# Redesigning a nanobody against a Microbulbifer DUF3168 protein

The target is a DUF3168 domain-containing protein from Microbulbifer, possibly just one domain of it: MIEQSLTTWLRALGATSVRPLFLQVDDAMPGITYTPVAERSSLGIDGTPDTQVSQIQIDVWALSYNDVKSLAQSVMDLNGFAGDFSGLHVGLVEAARNFEDFDAETRRYRVSIDLTIYS

The starting nanobody is: QVQLQESGGGVVGPGGSLRLACAFSGRVSDILFIAWFRQTPGEERDFVAAIVIRTGTISYGDFVEGRFTITRDNAKNTVNLQMNFLKPEDTADYYCAALARDSSGRPRAYWGQGTQVTVSS

Structure prediction before any mutation:
Amino acid sequence: MIEQSLTTWLRALGATSVRPLFLQVDDAMPGITYTPVAERSSLGIDGTPDTQVSQIQIDVWALSYNDVKSLAQSVMDLNGFAGDFSGLHVGLVEAARNFEDFDAETRRYRVSIDLTIYS
Amino acid sequence: QVQLQESGGGVVGPGGSLRLACAFSGRVSDILFIAWFRQTPGEERDFVAAIVIRTGTISYGDFVEGRFTITRDNAKNTVNLQMNFLKPEDTADYYCAALARDSSGRPRAYWGQGTQVTVSS
Repeated sequence: MIEQSLTTWLRALGATSVRPLFLQVDDAMPGITYTPVAERSSLGIDGTPDTQVSQIQIDVWALSYNDVKSLAQSVMDLNGFAGDFSGLHVGLVEAARNFEDFDAETRRYRVSIDLTIYS
Repeated sequence: QVQLQESGGGVVGPGGSLRLACAFSGRVSDILFIAWFRQTPGEERDFVAAIVIRTGTISYGDFVEGRFTITRDNAKNTVNLQMNFLKPEDTADYYCAALARDSSGRPRAYWGQGTQVTVSS
């Protein structure tokens, strides 16, 4: 559910390839990988699940520095989102930059972004 | 507030073409992307195509396979979807959607009312 909605929105933001965990060798750039890090539920007054909190690492990959920074900024623009996320109610999305690097073997730039989604 | 209005839906035979239009209002600087989605009854909305307003970057859903083209007319504040080589499985309600900042600066999703496309044999 959340992964399908997230993938859809990352594609709409300009990612050509969106994959869990890692990109394939032939995946088109710019690409995004997402890695679920943690998931927890808070409980309501009656002990039933009330809010789900999902922590997802988003890695933005591109062949040029300008392209990776541009797509990363579009992902960062999700910070503060609330509402209907393709059938998933989202109370809040928080986005924070984590780190940047360059993978010399694949010659790809990366910007890592931490998403926290309260749903 | 961003407002969206779709037009151009209709009935067409297999292999035919239709052109959908999404007229949008509001401050362009508040809009992150404008996209087309489609939905058949009882199913979730499928991503069709999007254009990122700041960069002009275009993306398509996998099922499009080169048959649809999204374009933007800056002068008319419209985003158009040219649909060619239509198949019966393309039958759906097509929705224009925007991700845009509200008056407090928070990103929100906005949806149009939808326009029906029917591809009948």

Numbering runs sequentially along each chain, without an antibody scheme. The target site includes a helical stretch around Trp9, Arg11, Ala12 and Leu13, another from Ser70 to Leu78, and a loop holding Gly80 and Phe81. The nanobody meets the first with its framework, CDR1 and CDR2, and the second mainly with Leu32, Arg54 and Arg101. Its CDR3 lies against the loop.

Every structure and outcome here is a computed prediction, with no experiment behind it. Each round alters the incumbent, the best design so far, and is judged against it.

## Round 1: positions 54, 55 and 101

Changing arginine 54 to threonine and threonine 55 to leucine in CDR2, with arginine 101 to glycine in CDR3, makes predicted binding much weaker. Arg54 had hydrogen-bonded to the target's Ser74 and Ser70 backbone, Thr55 had grazed Ser70, and Arg101 had formed a salt bridge with Asp77. The variant has no reliable placement. Losing both arginines' polar contacts is a plausible cause, though the changes are not separated.

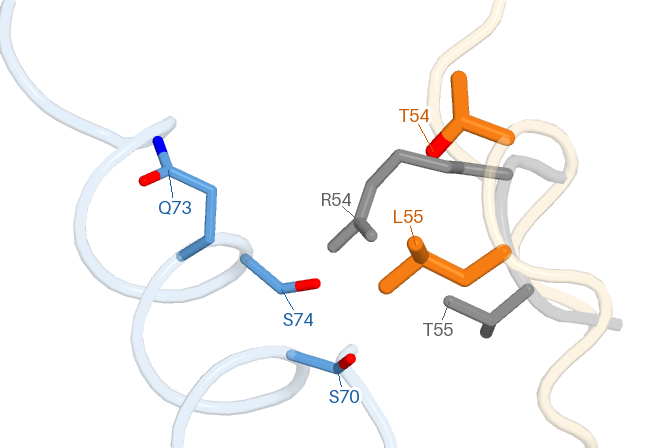
Arginine 54 to threonine and threonine 55 to leucine near target Ser70, Gln73 and Ser74, with old side chains gray, new ones orange and target residues blue. In every panel, a dashed line is a polar contact in that particular model; the discussion ignores those that don't recur across predictions.

## Round 2: position 59

With serine 59 to isoleucine in CDR2, predicted binding is far weaker. The serine had hydrogen-bonded to the backbone of the target's Arg11, and no dependable pose remains. Isoleucine's branched, nonpolar side chain cannot make that bond and may crowd the backbone.

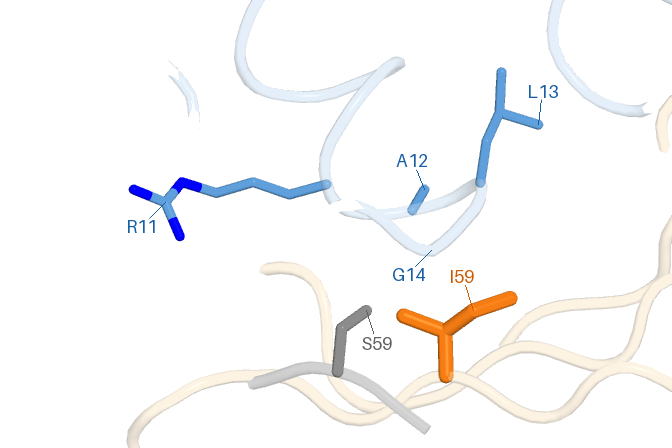
Serine 59 to isoleucine beside target Arg11, Ala12 and Gly14.

## Round 3: position 106

Arginine 106 to leucine in CDR3 gives stronger predicted binding and becomes the incumbent. Arg106 had hydrogen-bonded to the target's Gly80 backbone, which leucine only brushes. The nanobody's Arg108 now makes that bond instead, perhaps from a better position.

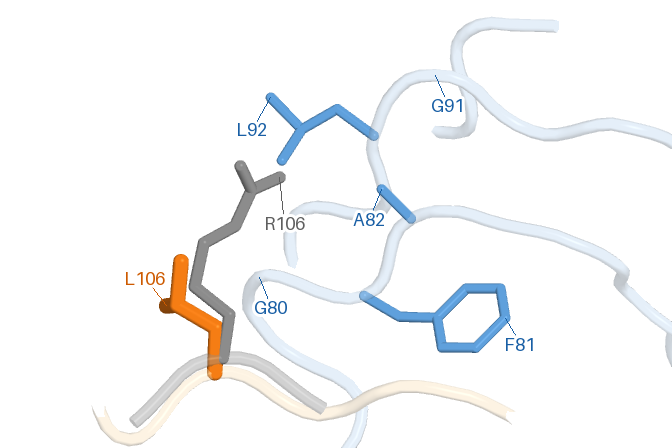
Arginine 106 to leucine near target Gly80, Phe81 and Ala82.

## Round 4: position 108

Predicted binding is weaker after arginine 108 to serine in CDR3. The arginine had bonded to the target's Gly80 backbone and rested against Ala82, whereas serine just skims Phe81. It is probably too short to replace that bond.

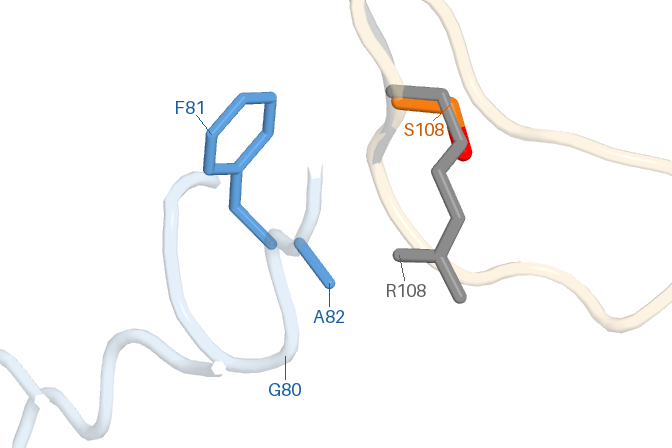
Arginine 108 to serine by target Gly80, Phe81 and Ala82.

## Round 5: position 107

Proline 107 to asparagine in CDR3 weakens predicted binding sharply. Proline had nestled against the target's Leu78, Asn79, Gly80 and Phe81, and the variant cannot be placed with confidence. The ring likely supplies both a nonpolar surface and a stiff backbone, which asparagine lacks.

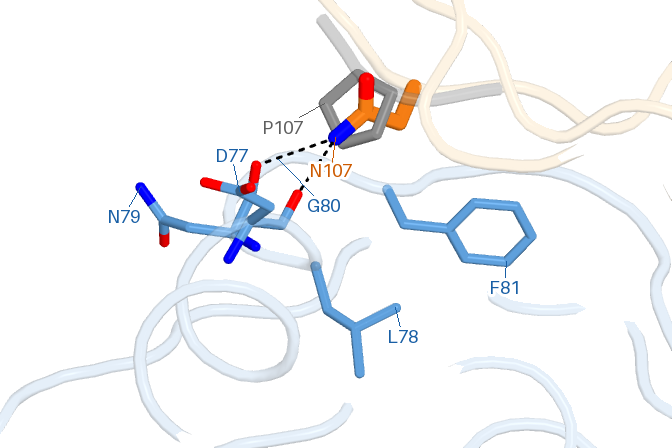
Proline 107 to asparagine against target Leu78 through Phe81.

## Round 6: positions 106 and 108

Pairing leucine 106 to phenylalanine with arginine 108 to glutamine leaves predicted binding much weaker. Position 106 still only grazes the target's Gly80. Gln108 gives up the Gly80 bond for faint contact with Phe81 and Ala82, and framework Phe47 loses the target's Arg11. The missing bond echoes round 4, though phenylalanine may share the blame.

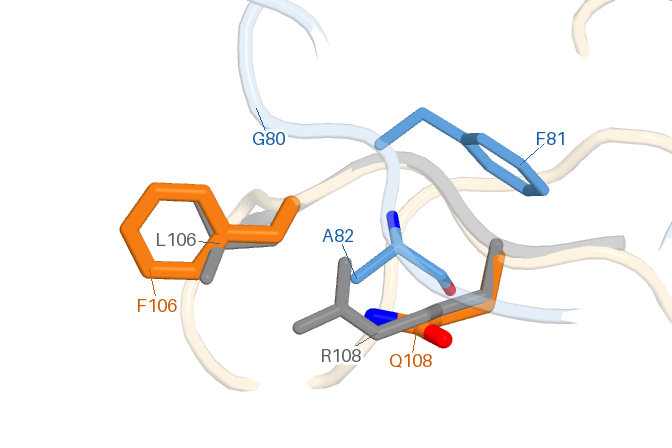
Leucine 106 to phenylalanine and arginine 108 to glutamine near target Gly80, Phe81 and Ala82.

## Round 7: positions 50, 57 and 59

Alanine 50 to valine, threonine 57 to tyrosine and serine 59 to lysine, all in CDR2, make predicted binding far weaker. The original residues had met the target's Ala12, Gly14 and Arg11 backbone, respectively. No trustworthy pose emerges, perhaps because larger side chains overfill this close approach.

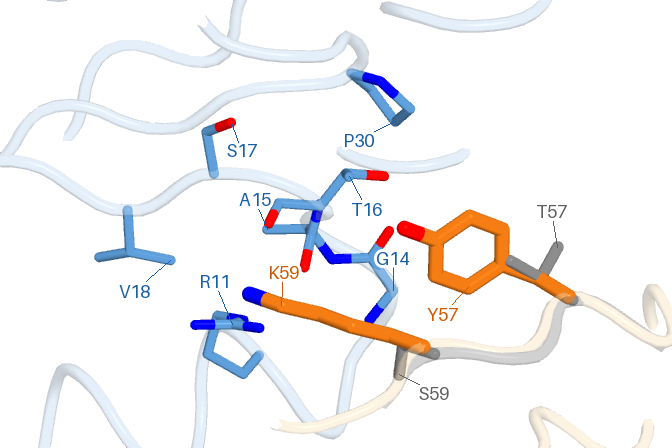
Serine 59 to lysine and threonine 57 to tyrosine, laid onto the earlier design's pose near target Arg11 and Gly14 through Val18.

## Round 8: positions 33, 57 and 99

Predicted binding falls steeply with phenylalanine 33 to tryptophan in CDR1, threonine 57 to asparagine in CDR2 and leucine 99 to phenylalanine in CDR3. Phe33 had covered the target's Ala12 and Leu13, Thr57 had met Gly14, and Leu99 had leaned on Phe81. The variant's placement is uncertain. The bigger aromatics may not fit, but no change is tested alone.

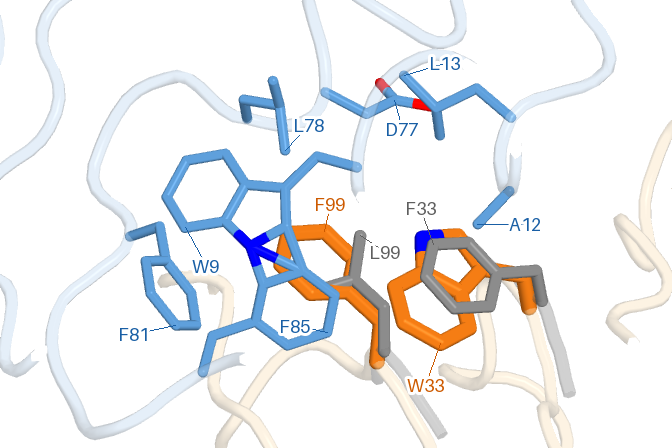
Phenylalanine 33 to tryptophan and leucine 99 to phenylalanine among target Trp9, Ala12, Leu13 and Phe81.

## Round 9: positions 57, 59 and 107

Combining threonine 57 to leucine, serine 59 to glutamine and proline 107 to histidine gives much weaker predicted binding. These positions had contacted the target's Gly14, Arg11 backbone and Leu78 to Phe81 stretch, and no credible pose survives. Round 5 makes the lost proline a likely contributor.

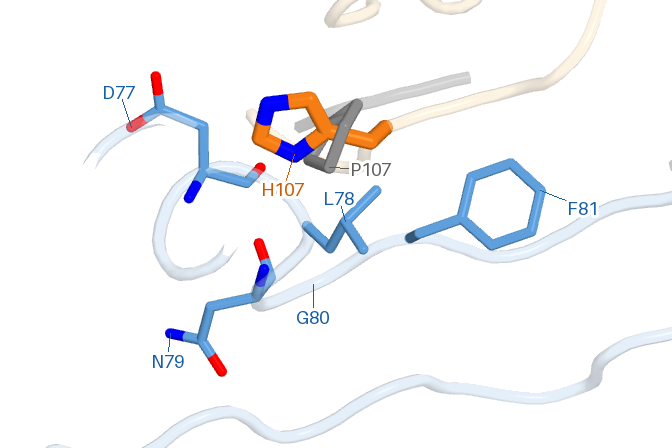
Proline 107 to histidine beside target Leu78 through Phe81.

## Round 10: position 59

Serine 59 to glutamine alone leaves predicted binding about the same, so the incumbent stays. Glutamine trades the bond to the target's Arg11 backbone for bonds to Thr16 and the Gly14 and Ala15 backbone, while lying against Arg11 and Gly14. Unlike isoleucine, it can apparently compensate with new polar contacts. This points to the other changes in round 9.

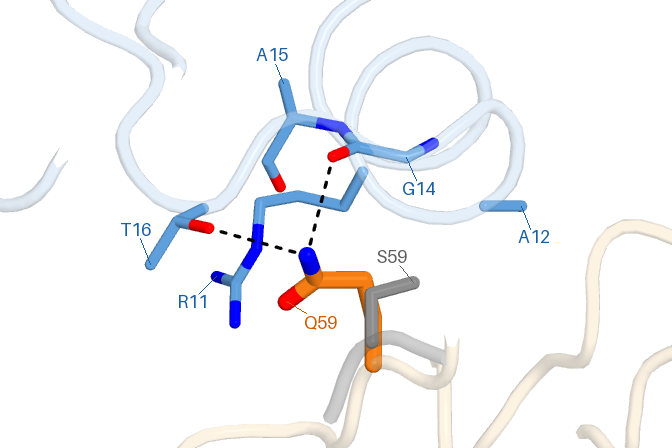
Serine 59 to glutamine near target Arg11, Gly14, Ala15 and Thr16.

## Round 11: position 53

Isoleucine 53 to methionine in CDR2 makes little difference to predicted binding and is not kept. Neither residue touches the target consistently, which probably explains the tolerance.

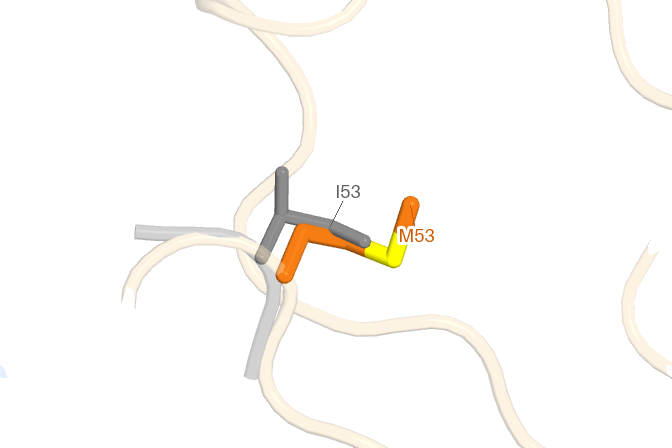
Isoleucine 53 to methionine, with no target residue close enough to draw.

## Round 12: positions 33, 52 and 109

Together, phenylalanine 33 to leucine, valine 52 to arginine in CDR2 and alanine 109 to leucine in CDR3 strengthen predicted binding, making a new incumbent. Leu33 touches the target's Ala12 and Leu13 more lightly than phenylalanine did. Arg52 keeps valine's contact with Leu13 and adds bonds to the Ala12 and Leu13 backbone. Leu109 reaches Trp9 as well as Phe81, a natural match of aliphatic and aromatic surfaces.

Elsewhere, the nanobody's Phe37 gains the target's Trp9 and Ser59 bonds to the Ala12 backbone, while Tyr60 loses its bond to Arg11. The credit belongs to the set.

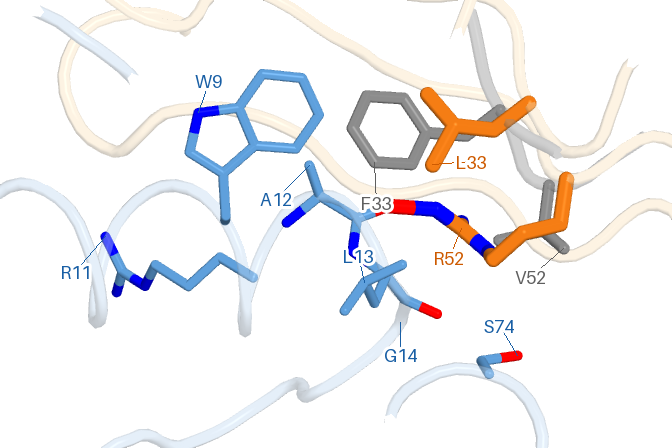
Valine 52 to arginine and phenylalanine 33 to leucine near target Trp9, Ala12 and Leu13.

## Round 13: positions 59 and 106

Predicted binding is far weaker with serine 59 to aspartate and leucine 106 to glycine. Ser59 had bonded to the target's Arg11 and Ala12 backbone, and Leu106 had brushed Gly80. The variant finds no convincing pose. Aspartate cannot donate a bond to backbone carbonyls, and glycine may loosen CDR3; either could matter.

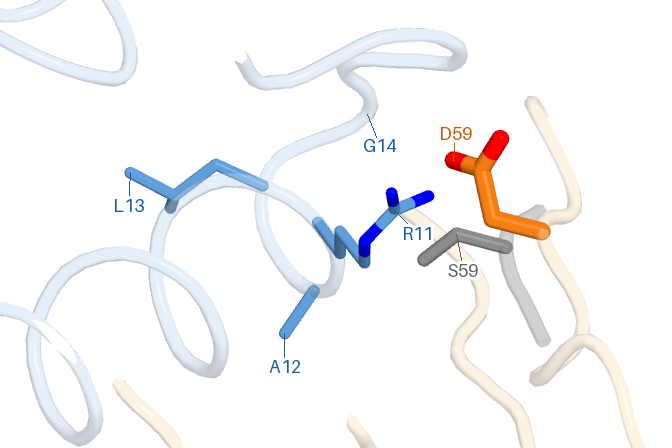
Serine 59 to aspartate beside target Arg11 and Ala12.

## Round 14: position 28

After valine 28 to isoleucine in CDR1, predicted binding is essentially unchanged, and the incumbent stands. This conservative swap makes no lasting target contact before or after.

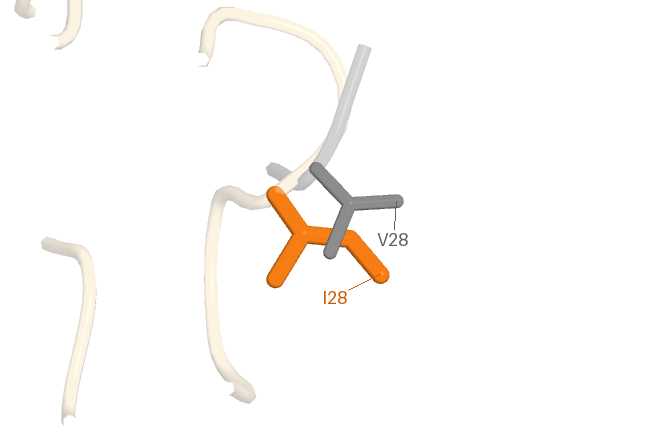
Valine 28 to isoleucine, with no target residue near enough to show.

## Round 15: positions 33 and 99

Leucine 33 to serine with leucine 99 to aspartate makes predicted binding much weaker. Leu33 had lightly touched the target's Ala12 and Leu13, and Leu99 had rested on Phe81. No reliable pose remains. Polar groups, especially a charged one, probably suit this hydrophobic patch poorly.

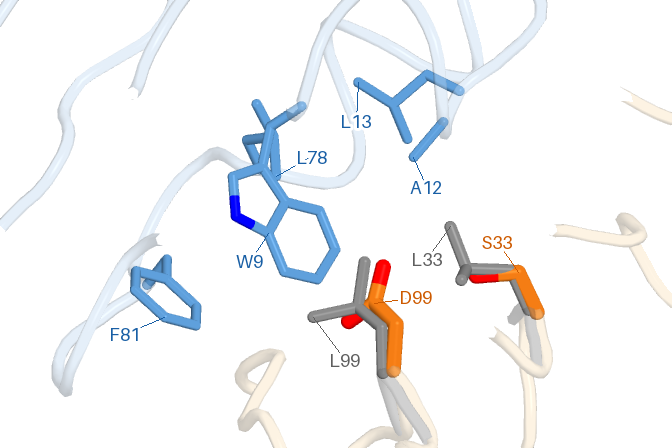
Leucine 99 to aspartate and leucine 33 to serine, laid onto the earlier design's pose near target Trp9, Leu13 and Phe81.

## Round 16: positions 33 and 108

Changing leucine 33 back to phenylalanine and arginine 108 to lysine weakens predicted binding. Phe33 sits more firmly on the target's Ala12 and Leu13, but Lys108 loses the Gly80 bond and only skims Phe81 and Ala82. The nanobody's Phe37 and Leu109 swap the target's Trp9 for Phe85, and Ser59 loses its Ala12 bond. Positive charge alone may not replace arginine, although Phe33 confounds the comparison.

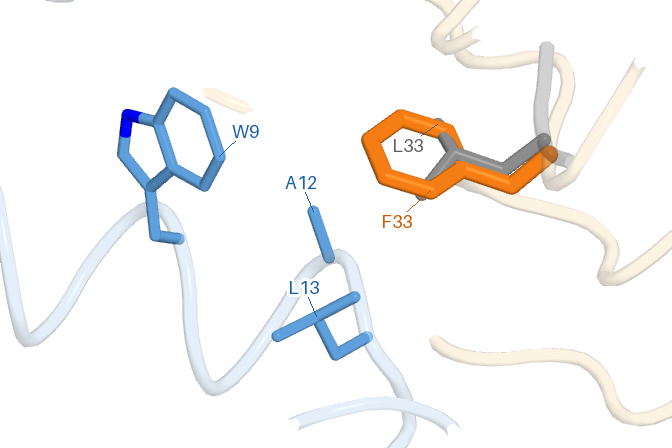
Leucine 33 to phenylalanine against target Trp9, Ala12 and Leu13.

## Round 17: positions 50 and 54

Alanine 50 to leucine plus arginine 54 to serine yields far weaker predicted binding, with no dependable placement. Ala50 had sat against the target's Ala12, while Arg54 has no steady contact in this incumbent. Crowding at position 50 is therefore the likelier explanation, consistent with round 7 but not isolated.

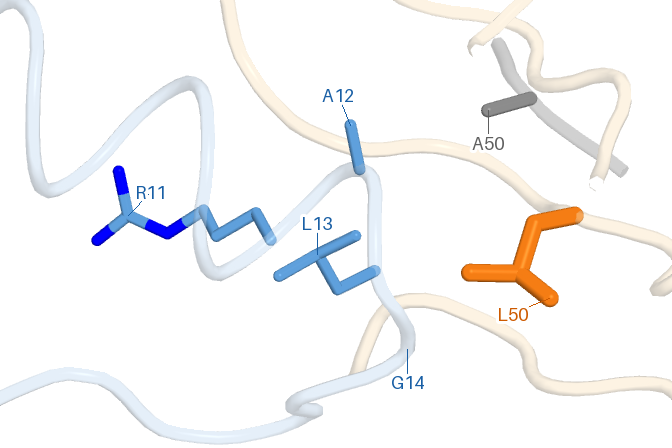
Alanine 50 to leucine facing target Ala12 and its neighbors.

## Round 18: position 109

With leucine 109 to proline, predicted binding is weaker. Proline keeps the target's Phe81 but exchanges Trp9 for Gly83 and Asp84. The nanobody's Phe37 also loses Trp9, and Ser59 its Ala12 bond. New contacts from nanobody Leu33, Glu44 and Arg45 to target Leu13, Gln4 and Asp84, the last a salt bridge, evidently do not compensate. Covering Trp9 seems to matter more.

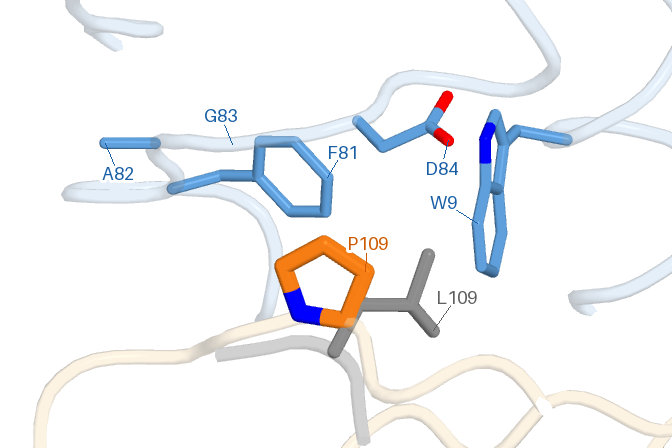
Leucine 109 to proline near target Trp9, Phe81, Gly83 and Asp84.

## Round 19: positions 52 and 58

Arginine 52 back to valine, with isoleucine 58 to leucine in CDR2, gives stronger predicted binding and is kept. Valine drops the backbone bonds but still meets the target's Leu13, and position 58 has no steady contact either way. The nanobody's Leu33 settles onto Ala12, and Arg54 regains the Ser70 backbone and lies against Gln73. CDR2 may seat better, though the contacts cannot say which change is responsible.

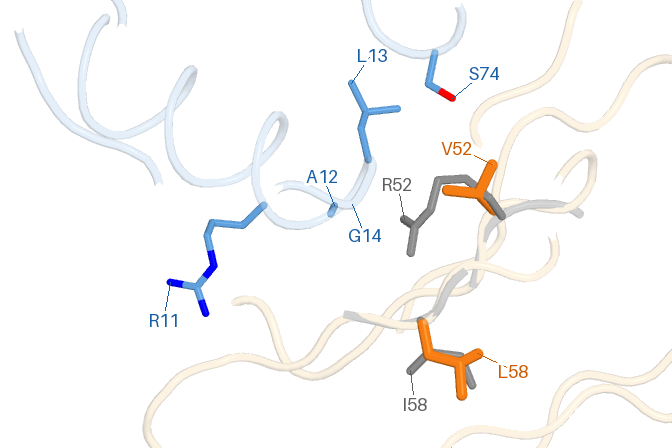
Arginine 52 to valine and isoleucine 58 to leucine near target Ala12, Leu13 and Ser74.

## The final design

The best design overall comes from round 19: QVQLQESGGGVVGPGGSLRLACAFSGRVSDILLIAWFRQTPGEERDFVAAIVIRTGTLSYGDFVEGRFTITRDNAKNTVNLQMNFLKPEDTADYYCAALARDSSGLPRLYWGQGTQVTVSS

It differs from the start by phenylalanine 33 to leucine, isoleucine 58 to leucine, arginine 106 to leucine and alanine 109 to leucine. Its predicted binding is much stronger, and its interface is modelled with confidence.

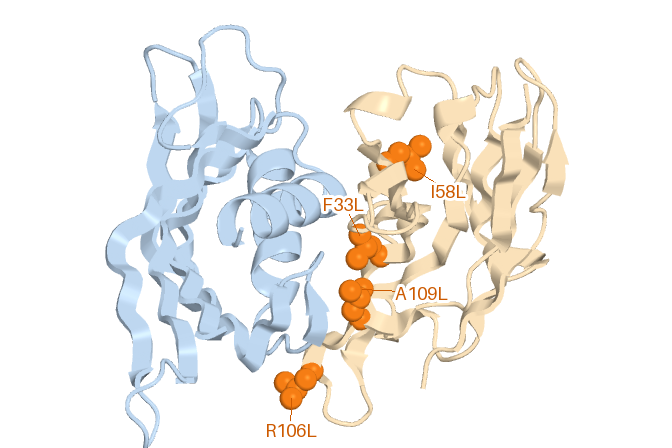
The whole final complex, with the target pale blue, the nanobody pale orange and side chains that differ from the start as orange spheres.

## What this target wants

The predictions favor nonpolar cover for the target's Trp9, Ala12, Leu13 and Phe81, supplied by the nanobody's Leu33, Val52, Leu99 and Leu109 with framework Phe37 and Phe47. Position 50 seems best kept small. Along the target's Gly80 loop, they favor proline at 107 and arginine at 108, with leucine preferred to arginine at 106. Position 59 appears to need an uncharged hydrogen-bond donor, serine or glutamine.

The final model also retains nanobody Arg54 at the target's Ser70 and Ser74, Arg101 and Leu32 at Asp77, and Asp62 and Tyr60 at Arg11, though none is tested alone. Positions 28 and 53 tolerate conservative swaps without gain.

The predictions argue against replacing Pro107 or Arg108, and against isoleucine at 59 or proline at 109. Less certainly, since the evidence comes from combined changes, they disfavor extra bulk at 50 and large aromatic or polar replacements for the leucines at 33 and 99.